The target is a JAB domain-containing protein from Paenibacillus sp. NEAU-GSW1.

Target sequence: MRCRMDRISQRSIYITQEARNRLIGVCKEALPAEACGILTCNLAKHINSANKPVVDGIRAIVNNHPNARRSFSFDPADWTAAFFEAQKNRQQIVGFFHSHPSANAAPSLQDELGFVSGDETFSYWIVSFEKGNSPSIQPYVRVRDSFYPLSLVLA

Starting minibinder sequence: NSMKKMLKAMLKVLKKQMKESAKKIKKLKKNATSEEAKEDLKERIRYYKSLVKGSKYIKRLLKKQ

Modelled complex:
């Protein structure tokens, strides 16, 4: 009998090539600061054959944290604007991202403060430039206060 | 409704950030003697004020629900 944690760690999450390229681009543009923002799925376009949501939209949000090289915080005005833009454009918010300009793609204690805990319907993606300008991208699901890695698949 | 749920989630995150920011401001006020520390304190106060403004706006949006 598999426990819930094993099923969570084996879950796949999907992104289009274009959205992946945009995610990398917005994160590179923010360097040496952390980038952050939301990941969306167009409700009119369910892309993979398993009828699973595919991330096809990236919306960067202003990082207003006073230590932006090592931390992120969604600027409240920009976050609310992004939320209403997604509503207007019939886009579902399916996840959140931020970048690590120097650290690996593992979540930090400070990352726990930036996101609402315990909701498996959202994914939390970290884009790490630890190994230079070819970043790694690691999505997670958060169960209570713990992050569990997901498999990222190009759709 | 999902709009109300997301607004409440945003507010919850802002409240956590306000608590942590207030702690850092309190510590910096005790120890800010250099010009660099005083400038850091100013930036942290500006950040705290933006969180307060954001939380008030989201509370207003929730009242319209």

All structures and outcomes here are computed predictions, and none has been tested in the laboratory.

## Step 1: M10Q, E20L, E43Q

What happens when the binder takes M10Q and E20L in its first helix and E43Q in its second?

Result: Predicted affinity falls, and the starting design stays. The binder's M10 lies against target W79, T80 and F83. Glutamine keeps only W79, to which it hydrogen-bonds, perhaps a poor trade for broad hydrophobic contact. The other mutations also loosen contact, with target L113 and P66, so the blame may be shared.

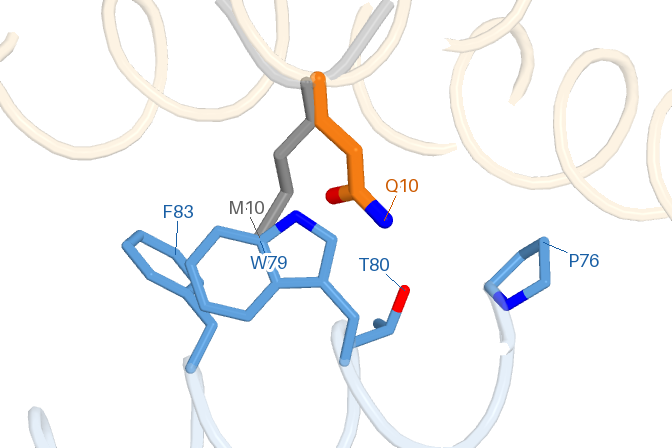
M10Q beside target P76, W79, T80 and F83, with the old side chain gray, the new one orange and target residues blue. The close-ups each come from a single predicted structure, whose polar contacts are dashed; a bond that most other predictions lack is treated as absent in the text.

## Step 2: M10G, L51F

How does the binder fare with M10G in the first helix and L51F in the second?

Result: The pair is predicted to weaken binding greatly and is dropped. The variant cannot be placed reliably on the target. Glycine removes the side chain that met target W79, T80 and F83 and tends to destabilize helices, though the larger F51 might also crowd target S73 and P76.

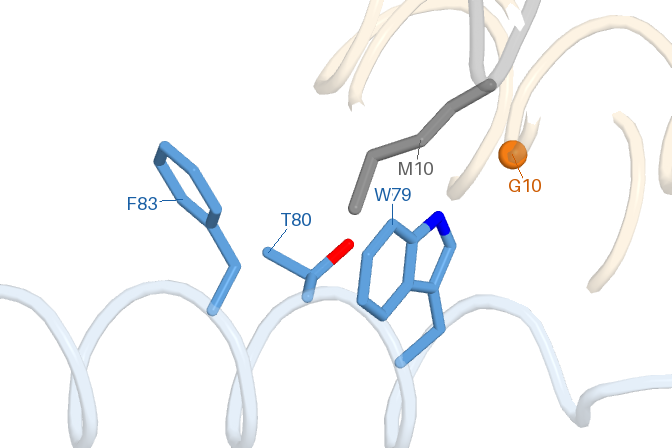
M10G with target W79, T80 and F83.

## Step 3: A9K, V13A, L61M

What do A9K and V13A in the first helix do alongside L61M in the second?

Result: Predicted affinity falls steeply, and none is kept. With no trustworthy model of this complex, only the old contacts offer clues. The binder's V13 rested on target W79 and V116, and its L61 on target F84. Alanine may leave a hydrophobic gap, while K9 would bring charge near target V116.

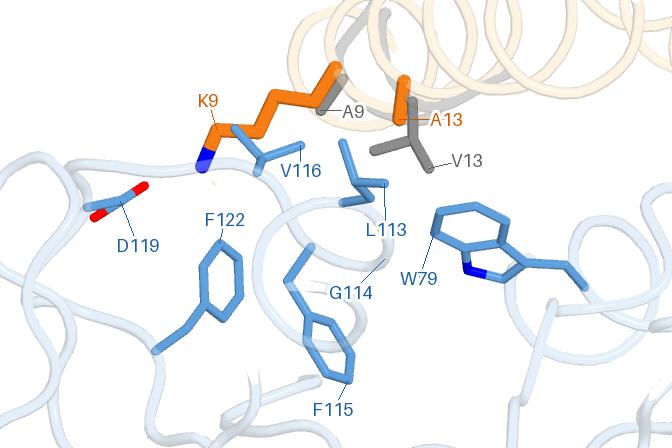
V13A and A9K, overlaid on the earlier design's pose, with target W79, L113, V116, D119 and F122.

## Step 4: M6F, E43D

What follows from an aromatic ring in the first helix, M6F, and a shorter acid in the second, E43D?

Result: These mutations are predicted to impair binding severely and are discarded. The binder's F6 retains target F83 and F122 and adds W79, F96 and I93. However, its neighbor M10 loses target F83, and D43 lets go of target P66. The rigid ring may disturb the surrounding fit even as it gains contacts.

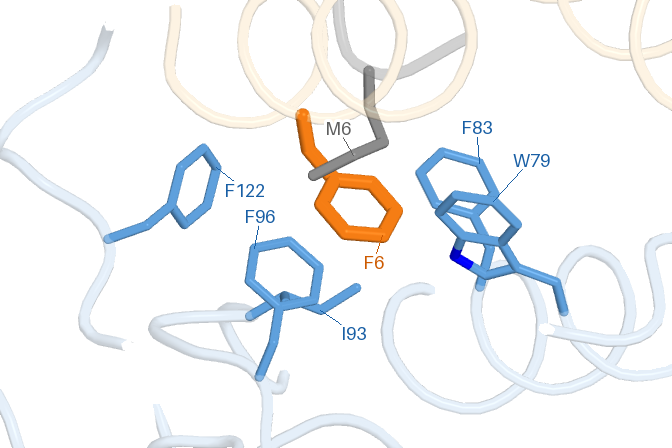
M6F among target W79, F83, I93, F96 and F122.

## Step 5: A9E, E20S, E43N

How do the polar substitutions A9E, E20S and E43N affect the design?

Result: Predicted affinity falls sharply, so the starting design stands. The binder's E9 only grazes target V116, as alanine did, while S20 and N43 lose touch with target L113 and P66, respectively. Charge beside a hydrophobic surface could be costly, but these modest contact changes do not explain so large a drop.

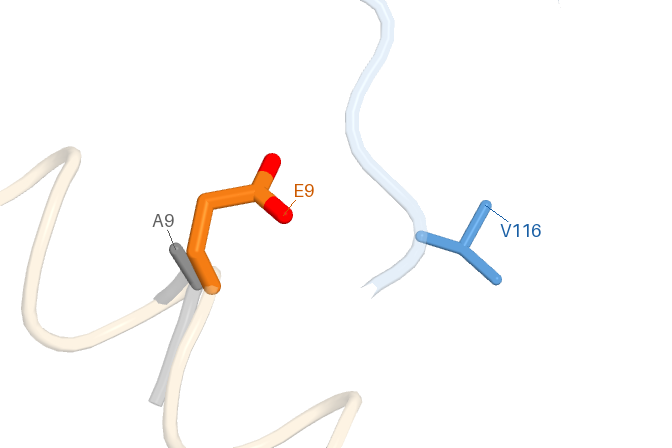
A9E next to target V116.

## Step 6: R46E, Y47W, Y57L

What if the second helix alone changes, through R46E, Y47W and Y57L?

Result: The set is predicted to weaken binding and is left behind. Like tyrosine, the binder's W47 lies along target N64, H65, P66 and S73, and it adds a hydrogen bond to N64. Binder L57 still meets target T80, and position 46 stays off the interface. Elsewhere, binder K5 gains a salt bridge to target D119, but M10 loses target F83 and Q17 its hydrogen bond to target S73. Those losses may outweigh the gains.

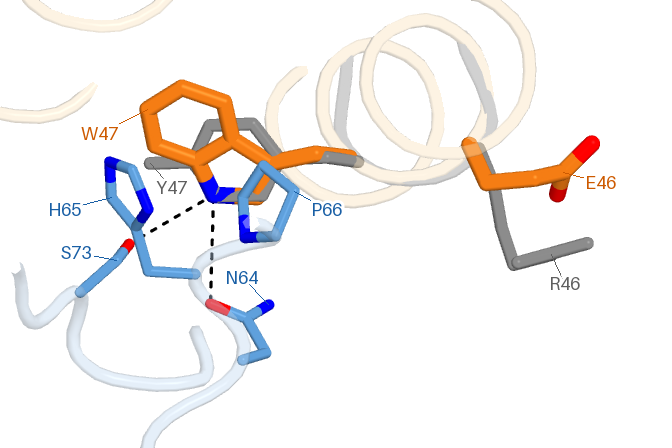
Y47W and R46E with target N64, H65, P66 and S73.

## Step 7: L14H, E20M

How does the first helix respond to L14H and E20M?

Result: Predicted affinity falls a long way, and both are rejected. No dependable bound structure emerges. The binder's L14 had covered target P76, and the more polar histidine may suit that nonpolar ring poorly, though this step cannot separate the two mutations.

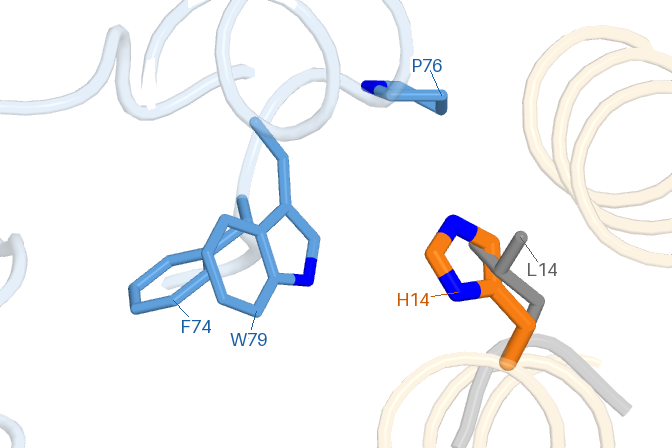
L14H near target F74, P76 and W79.

## Step 8: A9F, Y47W

What comes of enlarging a side chain on each helix, with A9F and Y47W?

Result: The pair is predicted to strengthen binding, and this variant becomes the best design so far. Where alanine merely brushed target V116, the binder's F9 nestles among target W79, F96, V116 and F122, apparently filling vacant hydrophobic space. Binder W47 keeps tyrosine's loop contacts and hydrogen-bonds to target N64 as well as S73. Since Y47W also appeared in the losing step 6, A9F is a plausible contributor, but neither is tested alone.

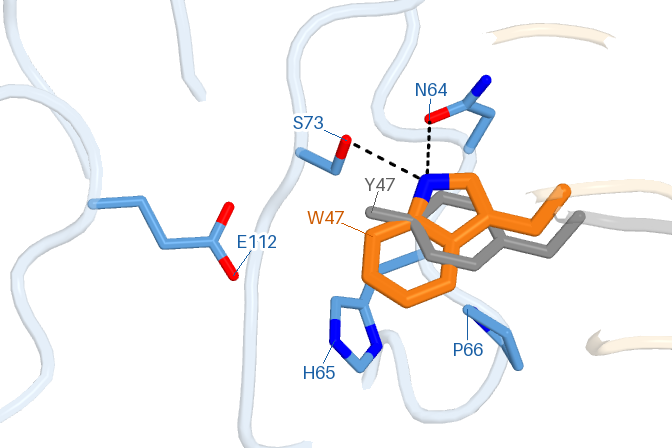
Y47W with target N64, H65, P66, S73 and E112.

## Step 9: K12R, S50N, V52A

With F9 and W47 in the binder, what do K12R, S50N and V52A bring?

Result: Predicted affinity rises, and all three join the best design so far. On the second helix, N50 hydrogen-bonds to target D75, whereas serine reached target N64; the charged carboxylate may be a better partner. On the first, R12 only skims target V116, S117 and G118, where lysine lay against V116. Position 52 has no lasting target contact either way. The credit cannot be divided among them.

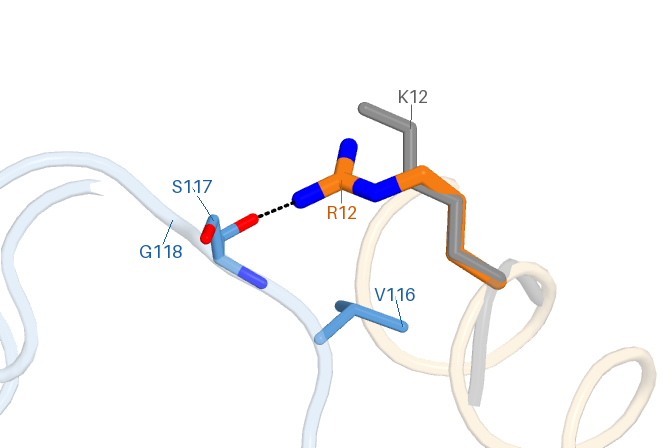
K12R beside target V116, S117 and G118.

## Step 10: M3K, Q17N

What is the effect of M3K and Q17N, both in the first helix?

Result: They are predicted to impair binding heavily and are not adopted. Binder position 3 moves from target F83 to Q87. At position 17, asparagine is one carbon shorter than glutamine and loses the hydrogen bond to target S73, probably for lack of reach.

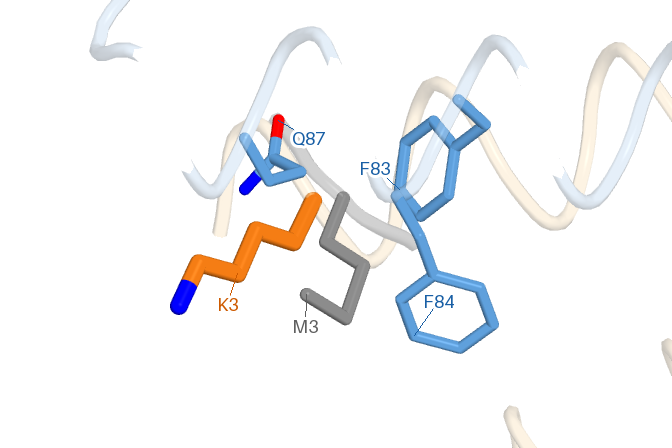
M3K with target F83, F84 and Q87.

## Step 11: M6E, L51I

Where do M6E in the first helix and L51I in the second leave the design?

Result: Predicted affinity falls, and the best design so far is unchanged. The binder's M6 touched target F83, I93 and F122, but glutamate holds only F83, and its charge likely suits this oily patch poorly. Binder I51 brushes target S73 and P76 much as leucine did.

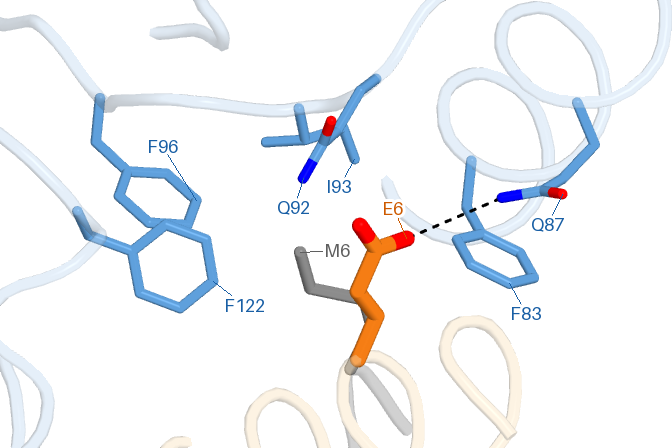
M6E among target F83, Q87, Q92, I93, F96 and F122.

## Step 12: M3R, E20M

What happens when the first helix loses one methionine and gains another, through M3R and E20M?

Result: Predicted affinity is about the same, and neither is kept. The binder's R3 lies along target F83 and F84 and hydrogen-bonds to Q87, while its M20 settles against target L113 and G114. The added contacts bring no evident benefit. Tolerance of E20M here hints that L14H was the trouble in step 7.

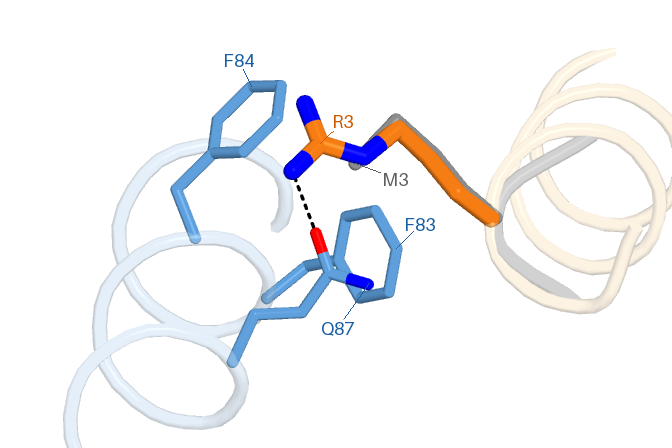
M3R beside target F83, F84 and Q87.

## Step 13: M3K, K5R, E43D

How does M3K perform with two charge-preserving swaps, K5R and E43D?

Result: Predicted binding hardly changes, and the set is passed over. The binder's K3 stays on target F83, and D43 grazes target P66. Binder R5 gives up lysine's salt bridge to target D119, which therefore looks dispensable. With M3K and E43D tolerated here, suspicion shifts toward Q17N in step 10 and M6F in step 4.

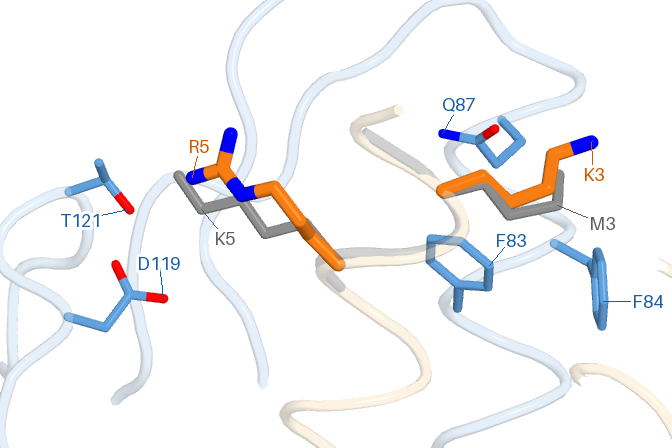
M3K and K5R with target F83, F84, Q87, D119 and T121.

## Step 14: E43D, L51S, Y57E

What do E43D, L51S and Y57E do along the second helix?

Result: Together they are predicted to weaken binding, so they are set aside. The binder's Y57 leaned on target T80, a contact that glutamate loses and that leucine preserved in step 6. Binder S51 slips away from target S73, while D43 still brushes target P66. Lost nonpolar surface at positions 51 and 57 is a plausible cause.

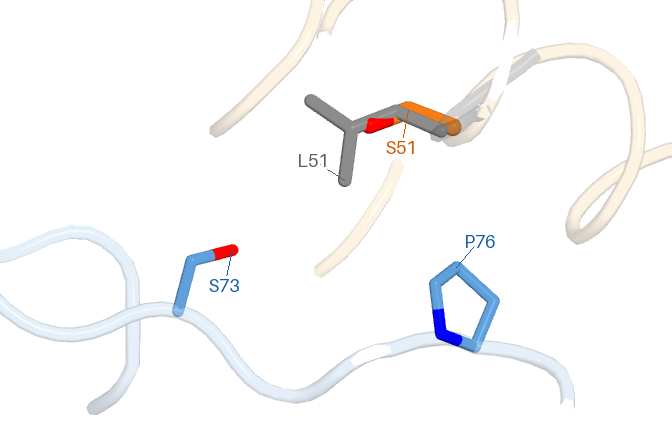
L51S near target S73 and P76.

## Step 15: M3K, I58L

What about M3K and I58L, near opposite ends of the binder's sequence?

Result: Predicted affinity holds roughly level, and the best design so far stays. The binder's K3 spans target F83, F84 and Q87, its long carbon chain perhaps standing in for methionine. Binder L58, like isoleucine, makes only glancing contact with target T80.

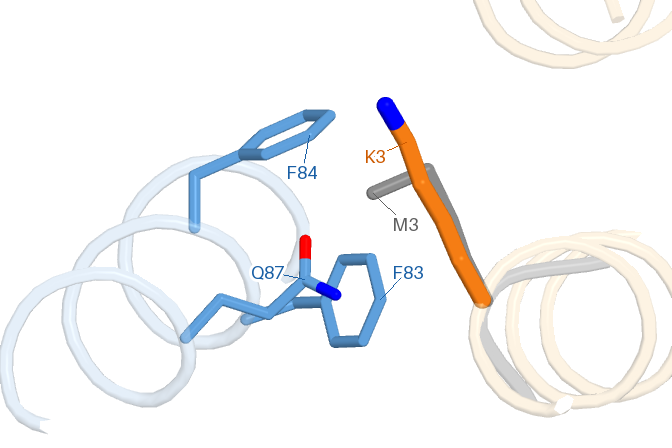
M3K alongside target F83, F84 and Q87.

## Step 16: K5E, R12Y, L61F

How do K5E and R12Y in the first helix combine with L61F in the second?

Result: They are predicted to impair binding drastically and are dropped. The bound arrangement is too uncertain to read. The binder's E5 could be repelled by target D119, lysine's former partner. The new rings might also fit badly, Y12 by the target loop from V116 to G118 and F61 against target F84.

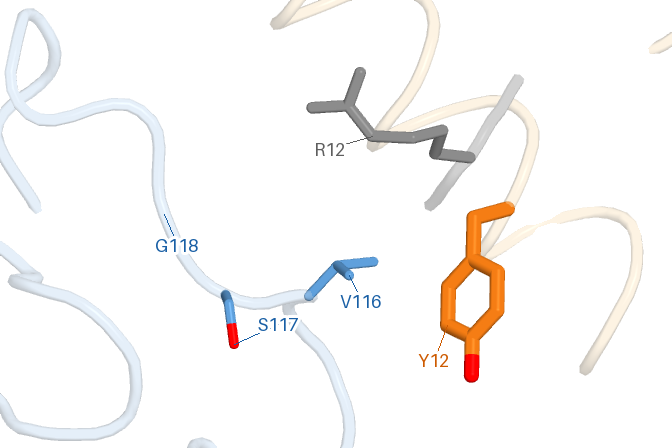
R12Y with target V116, S117 and G118.

## Step 17: K24E, K42R

What results from reversing a charge in the first helix, K24E, while conserving one in the second, K42R?

Result: Predicted affinity is essentially unchanged, and neither mutation is carried forward. Neither position engages the target consistently before or after, which probably explains why even a charge reversal matters little.

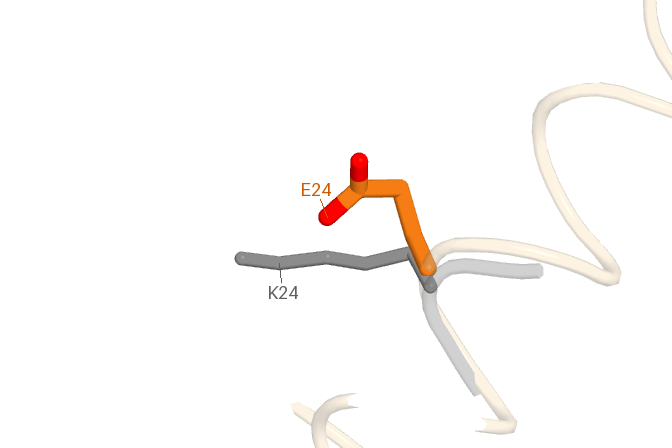
K24E, with no target residue near enough to be drawn.

## What this target wants

The best design overall comes from step 9 and carries A9F, K12R, Y47W, S50N and V52A. It is predicted to bind far more strongly than the starting design, through a confidently modelled interface.

Final sequence: NSMKKMLKFMLRVLKKQMKESAKKIKKLKKNATSEEAKEDLKERIRWYKNLAKGSKYIKRLLKKQ

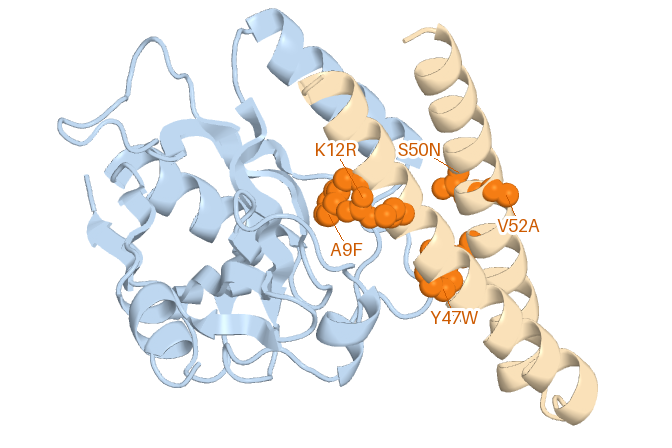
The final complex, with the target pale blue, the binder pale orange and side chains that differ from the start shown as orange spheres.

The predictions favor a hydrophobic face on the binder's first helix. An aromatic F9 meets target W79, F96 and F122, flanked by flexible methionines: M6 against target F83, I93 and F122, and M10 against target W79 and T80. The aliphatic V13 and L14 extend this face over target W79 and P76. From the second helix, Y57 and L61 cover target T80 and F84.

Along the target's loops, the predictions favor hydrogen-bonding side chains with enough reach: binder Q17 to target S73, binder N50 to target D75, and the broad ring of binder W47 across target N64, H65, P66 and S73. Binder position 3 can accept long basic side chains, and positions 24 and 42 appear tolerant.

Although the mutations always came in groups, the predictions argue against charged or polar residues on the hydrophobic face, shortening the side chains at binder positions 10, 13 or 17, a ring at position 6, and an acid facing target D119. Extra contacts alone do not ensure higher predicted affinity.